# Nanobody variants against dodecin

The target is dodecin from Natrialbaceae.

Target sequence: MTAVKVIRVMGTSEESWEDAAREAFLEASQTVDDISGINVERWTADVEDDEIVQYKATTEIAFPVEY

Starting nanobody, numbered sequentially along the chain: QVQLQESGGGLVQAGGSLRLSCAASGNTIRYYRIGWYRQAPGKERELVASISPGGRTKYADSVKGRFTISRDNAKNTVYLQMNSLKPEDTAVYYCAANLLELDSSNRLHYGDKDYWGQGTQVTVSS

Folding the sequences together gives this model.
């Protein structure tokens, strides 16, 4: 039996919310092997001059840990 | 969507090296898992190596230590460096791409559809 650890990572993108979520995956994958799940918790955006300038995705990233 | 074109195949003597390229167009490969597969005559297509969007690699046991997969997102290209080639490595080599997709439940996972290249022939003579 493996415990599952969950961390929260915010990804960002100038292109889209989906890419923001993908960026969170890439960031987590730098330090975490065997990511078993990614759930997007929240979608937000930075707005300047009536335009979205940054898409943000707050994700929960799950991975197994021994013990 | 993403279109893949393999190159770099050819005829080589045993012990030699080749570098295959998988050039992508139509979309960036940044968020794709890319794999190299091969199919010899009369055999099933098998995974040779894969590389995740984050850069993690996996290799078939038969090629470990001899082949190296790498990605260059700036050139939108994935490579397979094949060293110490053996006649058993003779096959058509294909690259395939699988996109990280968001589903309707807000989960991110690799999609069900792979995008395949047309293949490049590698022939290793004894």
């Amino acid at each position: 039996m493996t415990a599952v650890k969950v961390i929260r990572v915010m990804g960002t993108s100038e292109e889209s919310w989906e890419d923001a979520a993908r960026e969170a995956f890439l960031e987590a994958s730098q330090t975490v092997d065997d990511i078993s799940g990614i759930n997007v918790e929240r979608w937000t955006a930075d707005v300047e001059d009536d335009e979205i300038v940054q898409y943000k995705a707050t994700t929960e990233i799950a991975f197994p840990v021994e013990y | 969507q993403v279109q893949l074109q393999e190159s770099g195949g050819g005829l080589v003597q045993a012990g030699g090296s080749l570098r295959l390229s998988c050039a992508a167009s139509g979309n960036t490969i940044r968020y794709y898992r890319i794999g190299w597969y091969r199919q010899a005559p009369g055999k099933e297509r098998e995974l040779v190596a894969s590389i995740s969007p984050g850069g993690r690699t996996k290799y078939a046991d038969s090629v470990k230590g001899r082949f190296t997969i790498s990605r260059d997102n700036a050139k939108n290209t994935v490579y397979l460096q094949m060293n110490s080639l053996k006649p058993e490595d003779t096959a058509v080599y294909y690259c395939a791409a699988n996109l990280l997709e968001l589903d309707s439940s807000n989960r991110l996972h690799y999609g069900d559809k792979d995008y395949w290249g047309q293949g490049t022939q590698v022939t290793v003579s004894s």

All structures and outcomes here are computed predictions, not laboratory measurements.

## L102Y

In the binder's CDR3, L102 packs against target E18 and W43 and makes a backbone hydrogen bond to E18. What does tyrosine do here?

Result: The variant underperforms the starting design in silico. No reliable pose emerges, so the cause is uncertain, though the ring may be too bulky.

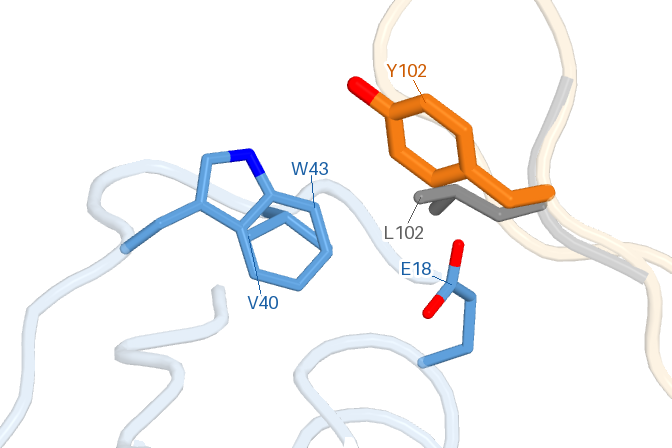
L102Y near target E18, V40 and W43, with the old side chain gray, the new one orange and target residues blue. Each close-up shows one of several predicted models, with close polar atoms joined by dashes; the description keeps to bonds found in a majority of the models.

## L100F

L100, also in CDR3, rests on target F25 and hydrogen-bonds through its backbone to R22. How does phenylalanine compare?

Result: Predicted affinity falls. F100 keeps both contacts and reaches target G37 and I38, while CDR2 gains contacts with S29 and Q30. These additions do not explain the decline.

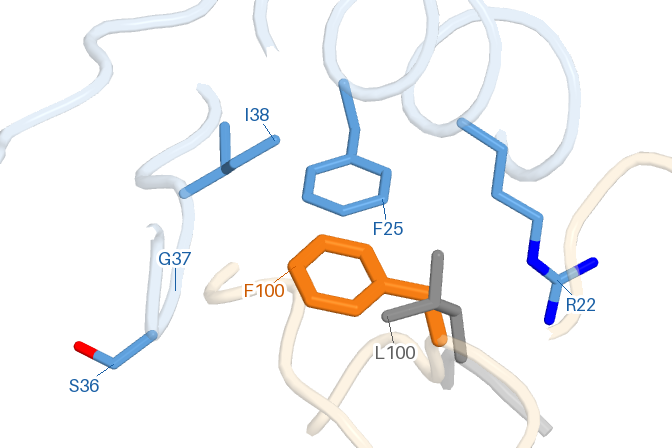
L100F beside target R22, F25, G37 and I38.

## N106I

N106 in CDR3 pairs backbone to backbone with V40, on a target strand. What if it becomes isoleucine?

Result: This variant ranks worse. The pairing survives, I106 packs on target W43, and binder R107 gains a hydrogen bond to target N39, so the contacts leave the cause unclear.

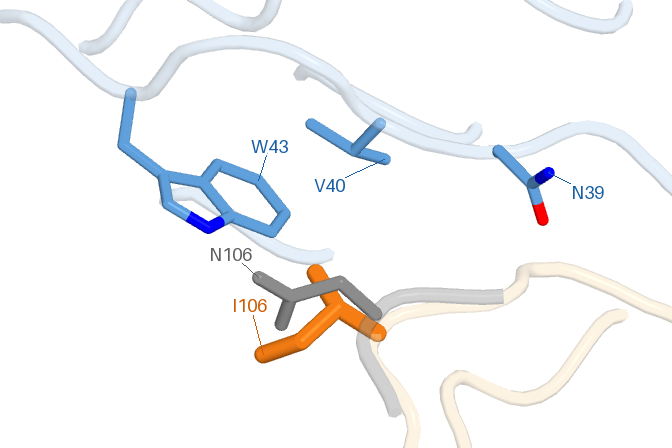
N106I with target N39, V40 and W43.

## L108Q

L108 in CDR3 packs between the target's helical R22 and strand residue I38, pairing with the I38 backbone. What happens with glutamine?

Result: The variant is predicted to bind far more weakly and has no dependable pose. A polar amide probably suits this greasy site poorly.

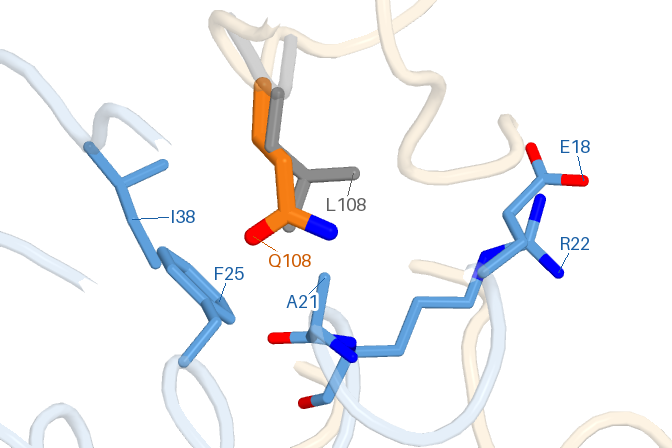
L108Q among target A21, R22, F25 and I38.

## L108R

How does arginine fare in place of the same leucine, against target R22 and I38?

Result: It is far inferior by the score, again without a trustworthy pose. Burying a positive charge beside target R22 is likely to be costly.

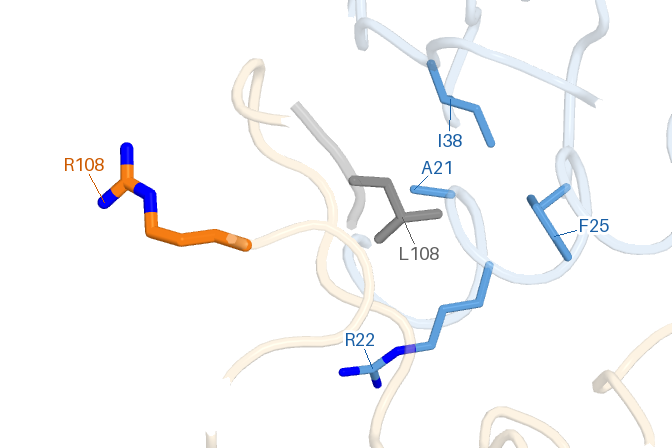
L108R laid onto the earlier design's pose, near target R22, F25 and I38.

## R56N

R56 in CDR2 forms a salt bridge with D34, in a target loop. What follows from a shorter, neutral asparagine?

Result: Predicted affinity rises, making this the best design so far. N56 only grazes target V32, D33 and D34, but binder R107 now packs on target G37, and L108 on A21. A shorter side chain may let the nanobody settle more closely.

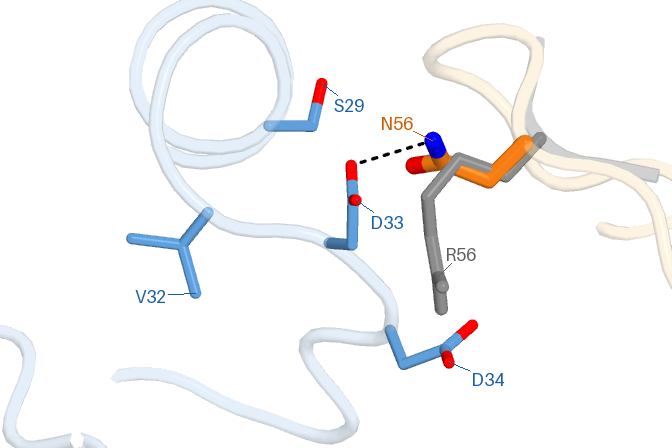
R56N facing target V32, D33 and D34.

## N56D

Binder N56 only brushes target V32, D33 and D34. What does aspartate do beside this acidic loop?

Result: The variant outperforms its parent in silico and is carried forward. D56 hydrogen-bonds to the backbone of target D34, and binder N106 gains packing on target W43. These gains may outweigh the like charge of nearby D33.

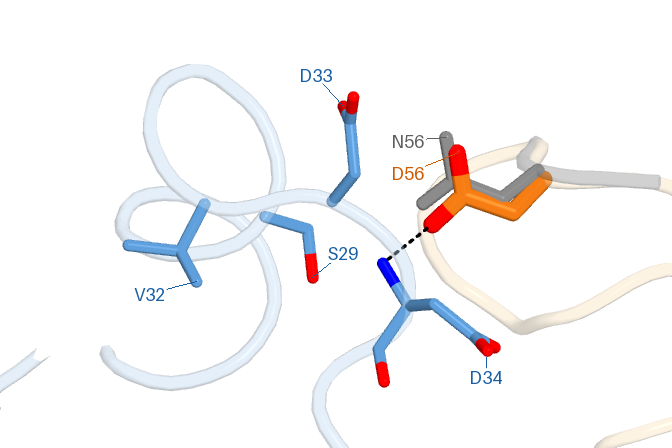
N56D next to target V32, D33 and D34.

## L100Y

Binder L100 lies on target F25, with its backbone bonded to R22. How does tyrosine perform there?

Result: It ranks far worse than the best design so far, and its pose is unresolved. Since phenylalanine also underperformed, the site may have little room for a ring.

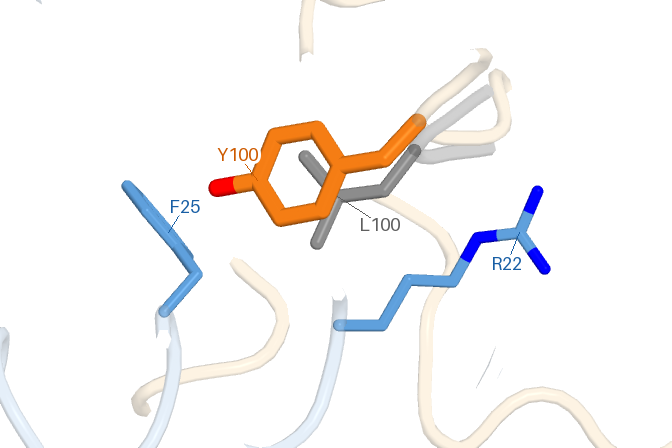
L100Y by target R22 and F25.

## R30Y

In CDR1, R30 forms a salt bridge with E23 and packs on L26, both on the target helix. What changes with tyrosine?

Result: Predicted affinity drops sharply. Y30 still meets L26, but the salt bridge disappears, as do the binder's hydrogen bonds from D56 and R107 and its N106 packing. The charge pair probably helps position the whole nanobody.

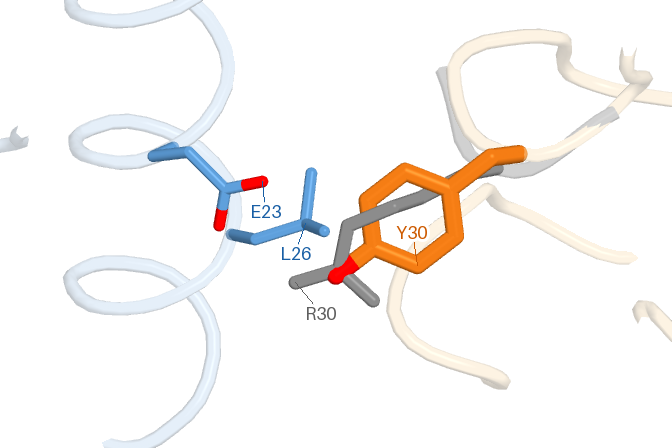
R30Y opposite target E23 and L26.

## Y110N

Y110 in CDR3 lies against target F25 and S36. What is the effect of asparagine?

Result: The variant underperforms by a wide margin in silico. N110 leaves F25 and scarcely reaches S36, while binder P53 and L102 each lose a contact. A small amide probably cannot cover F25 as the ring does.

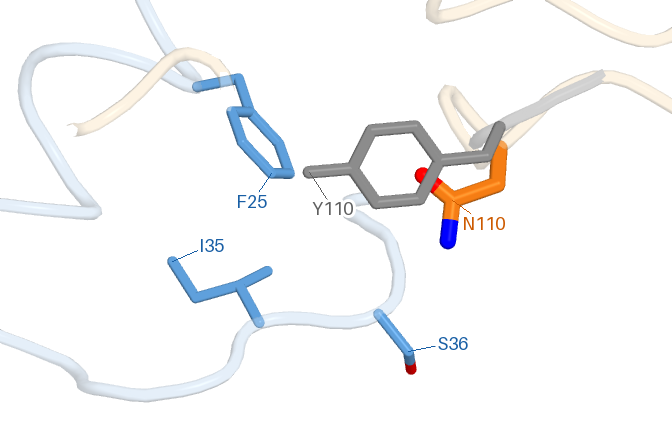
Y110N near target F25, I35 and S36.

## L102F

Binder L102 touches target E18 and W43 and bonds to E18 through its backbone. How does phenylalanine fare?

Result: It is predicted to bind much more weakly. F102 adds target A21 and V40 but loses the hydrogen bond, and binder P53 and L99 come away from target F25 and R22. The ring may wedge the surfaces apart, consistent with the tyrosine result.

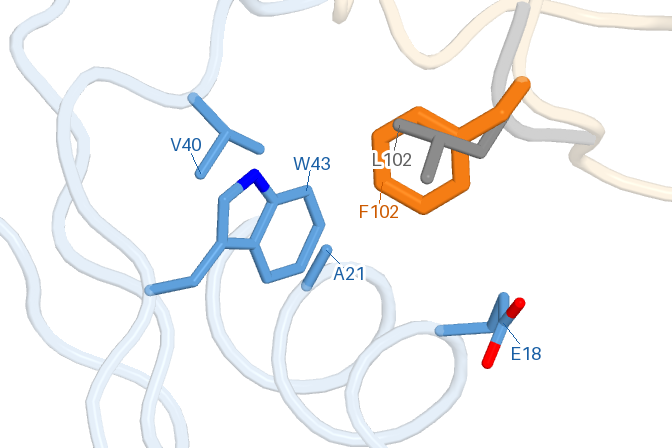
L102F amid target E18, A21, V40 and W43.

## L100R

What if binder L100, which contacts target F25 and R22, becomes arginine?

Result: The variant ranks far worse, and no convincing pose is found. All three replacements tried here are larger than leucine, suggesting a size limit, and this one may also repel target R22.

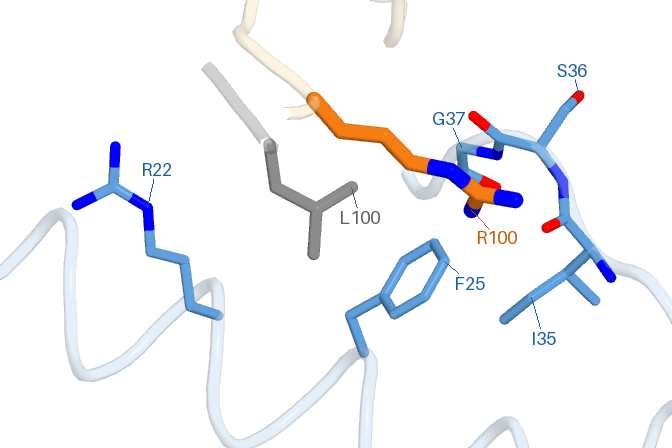
L100R placed on the earlier design's pose, near target R22, F25 and S36.

## G54S

G54 in CDR2 makes glancing contact with target S29. What does adding a serine side chain do?

Result: Predicted affinity falls steeply. S54 only skims S29 and Q30, while binder P53, D56 and N106 lose contacts with target F25, D34 and W43. The loop may need glycine's small size or backbone freedom.

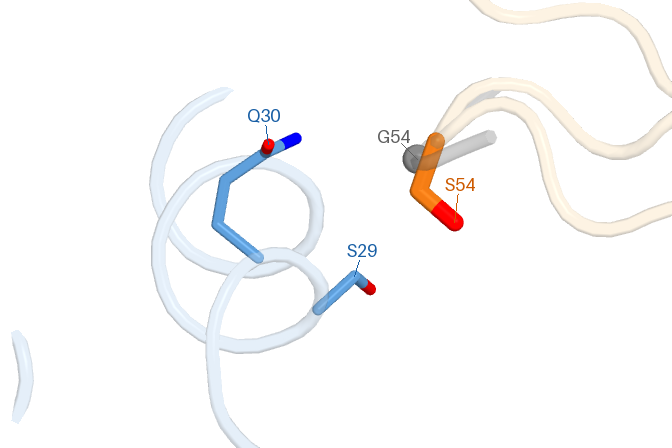
G54S alongside target S29 and Q30.

## R107Y

R107 in CDR3 packs on target G37 and hydrogen-bonds to N39. How does tyrosine compare?

Result: The variant is superior by the score and becomes the best design so far. Y107 gives up the hydrogen bond but lies across target G37, I38 and N39. Its flat ring probably fits this exposed stretch well, as glycine leaves the backbone accessible.

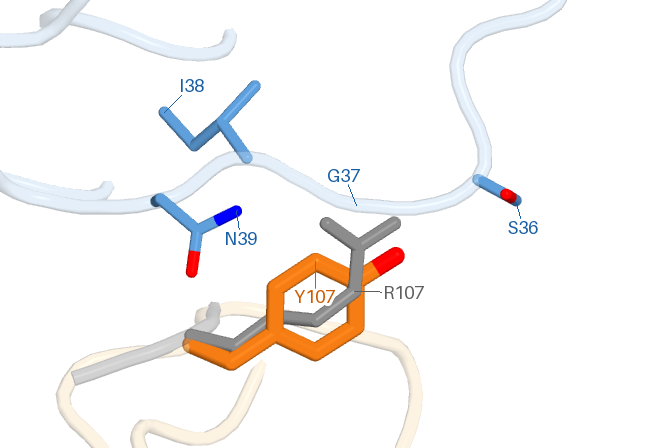
R107Y over target G37, I38 and N39.

## Y107S

Binder Y107 now spans target G37, I38 and N39. What happens with serine?

Result: The variant ranks far worse. S107 hydrogen-bonds to N39, but the ring's packing is gone, and binder P53, N106 and L108 each lose a contact. Coverage seems to matter more here than that bond.

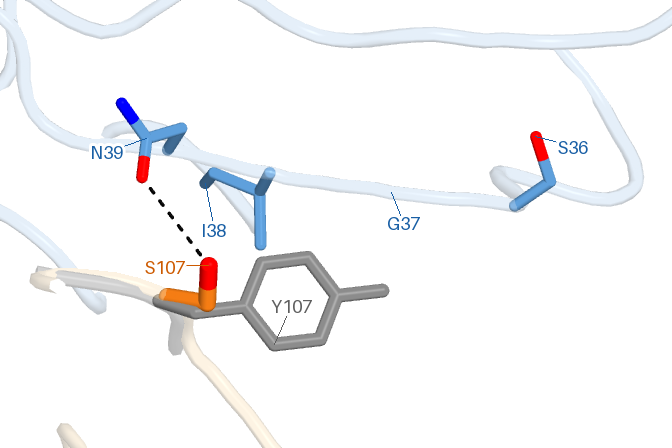
Y107S beside target G37, I38 and N39.

## L108F

Binder L108 now nestles among target A21, R22, F25 and I38, still paired with the I38 backbone. What does phenylalanine change?

Result: Binding is predicted to be far weaker. F108 keeps the pairing but trades F25 for E18, V40 and W43. Binder L102 loses its hold on target E18, and P53 on L26. The ring probably crowds L102, suggesting that size matters here as well as hydrophobicity.

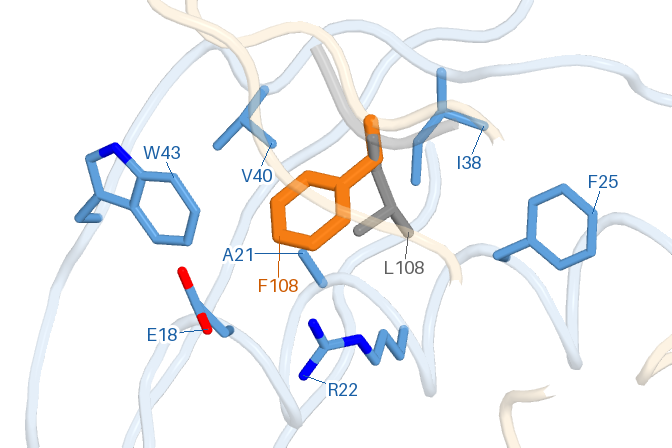
L108F surrounded by target E18, A21, R22, F25, I38, V40 and W43.

## S105A

S105 in CDR3 has only marginal contact with target N39. What does removing its hydroxyl do?

Result: Predicted affinity is essentially unchanged, and the mutation is not kept. A105 is just as peripheral, so the hydroxyl probably contributes little.

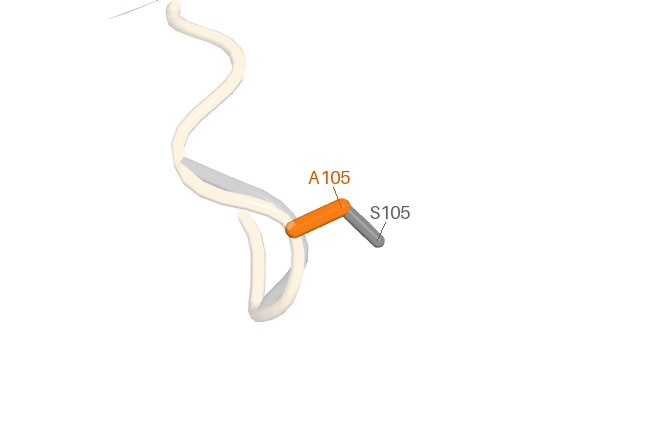
S105A, with no target residue close enough to be drawn.

## D56R

Binder D56 hydrogen-bonds to the target's D34 backbone, close to the like-charged D33. How does the original arginine fare now that Y107 is present?

Result: It underperforms in silico, so D56 stays. R56 forms salt bridges with both D33 and D34, yet binder P53 loses its packing on target F25. As before, the long side chain may disturb how CDR2 sits.

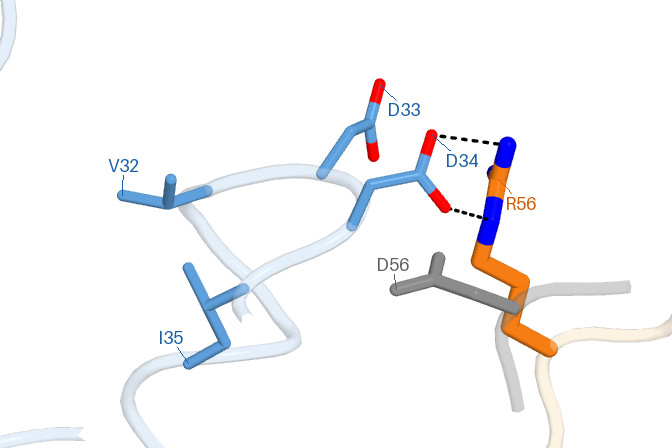
D56R against target V32, D33, D34 and I35.

## R56D/R107Y

The best design overall carries R56D/R107Y. It ranks far better than the starting nanobody, and its interface is predicted with confidence.

Final sequence: QVQLQESGGGLVQAGGSLRLSCAASGNTIRYYRIGWYRQAPGKERELVASISPGGDTKYADSVKGRFTISRDNAKNTVYLQMNSLKPEDTAVYYCAANLLELDSSNYLHYGDKDYWGQGTQVTVSS

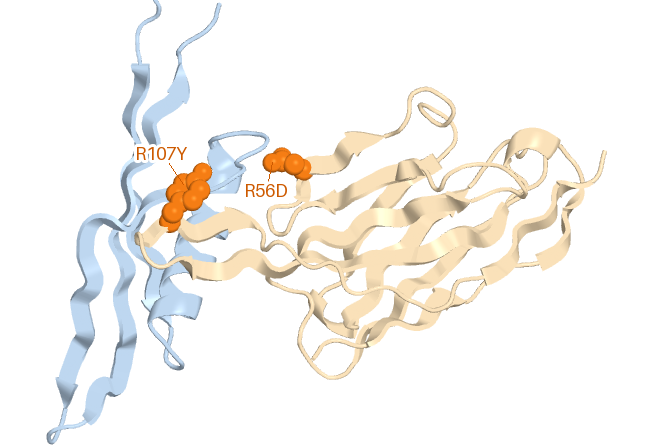
The final complex, with the target pale blue, the binder pale orange and side chains that differ from the start as orange spheres.

## What does this target want from a binder?

The predictions favor leucine at binder positions 100, 102 and 108, covering the target's helix at E18, A21, R22 and F25 and the strands at I38 and W43. Binder N106 and L108 also pair with the target backbone at V40 and I38. Tyrosine is preferred at 107, across target G37 to N39, and at 110, against F25.

In CDR1, the models favor arginine at 30, opposite target E23. Binder Y31, P53 and L99 also contact the helix, though none was varied. In CDR2, they favor glycine at 54 and a short polar residue at 56, with aspartate the best of those tried.

The predictions argue against aromatic rings at the three leucines, arginine at 100 or 108, glutamine at 108, isoleucine at 106, and small polar residues at 107 or 110. Extra contacts can mislead: neither broader phenylalanine packing nor salt bridges from position 56 improve predicted binding.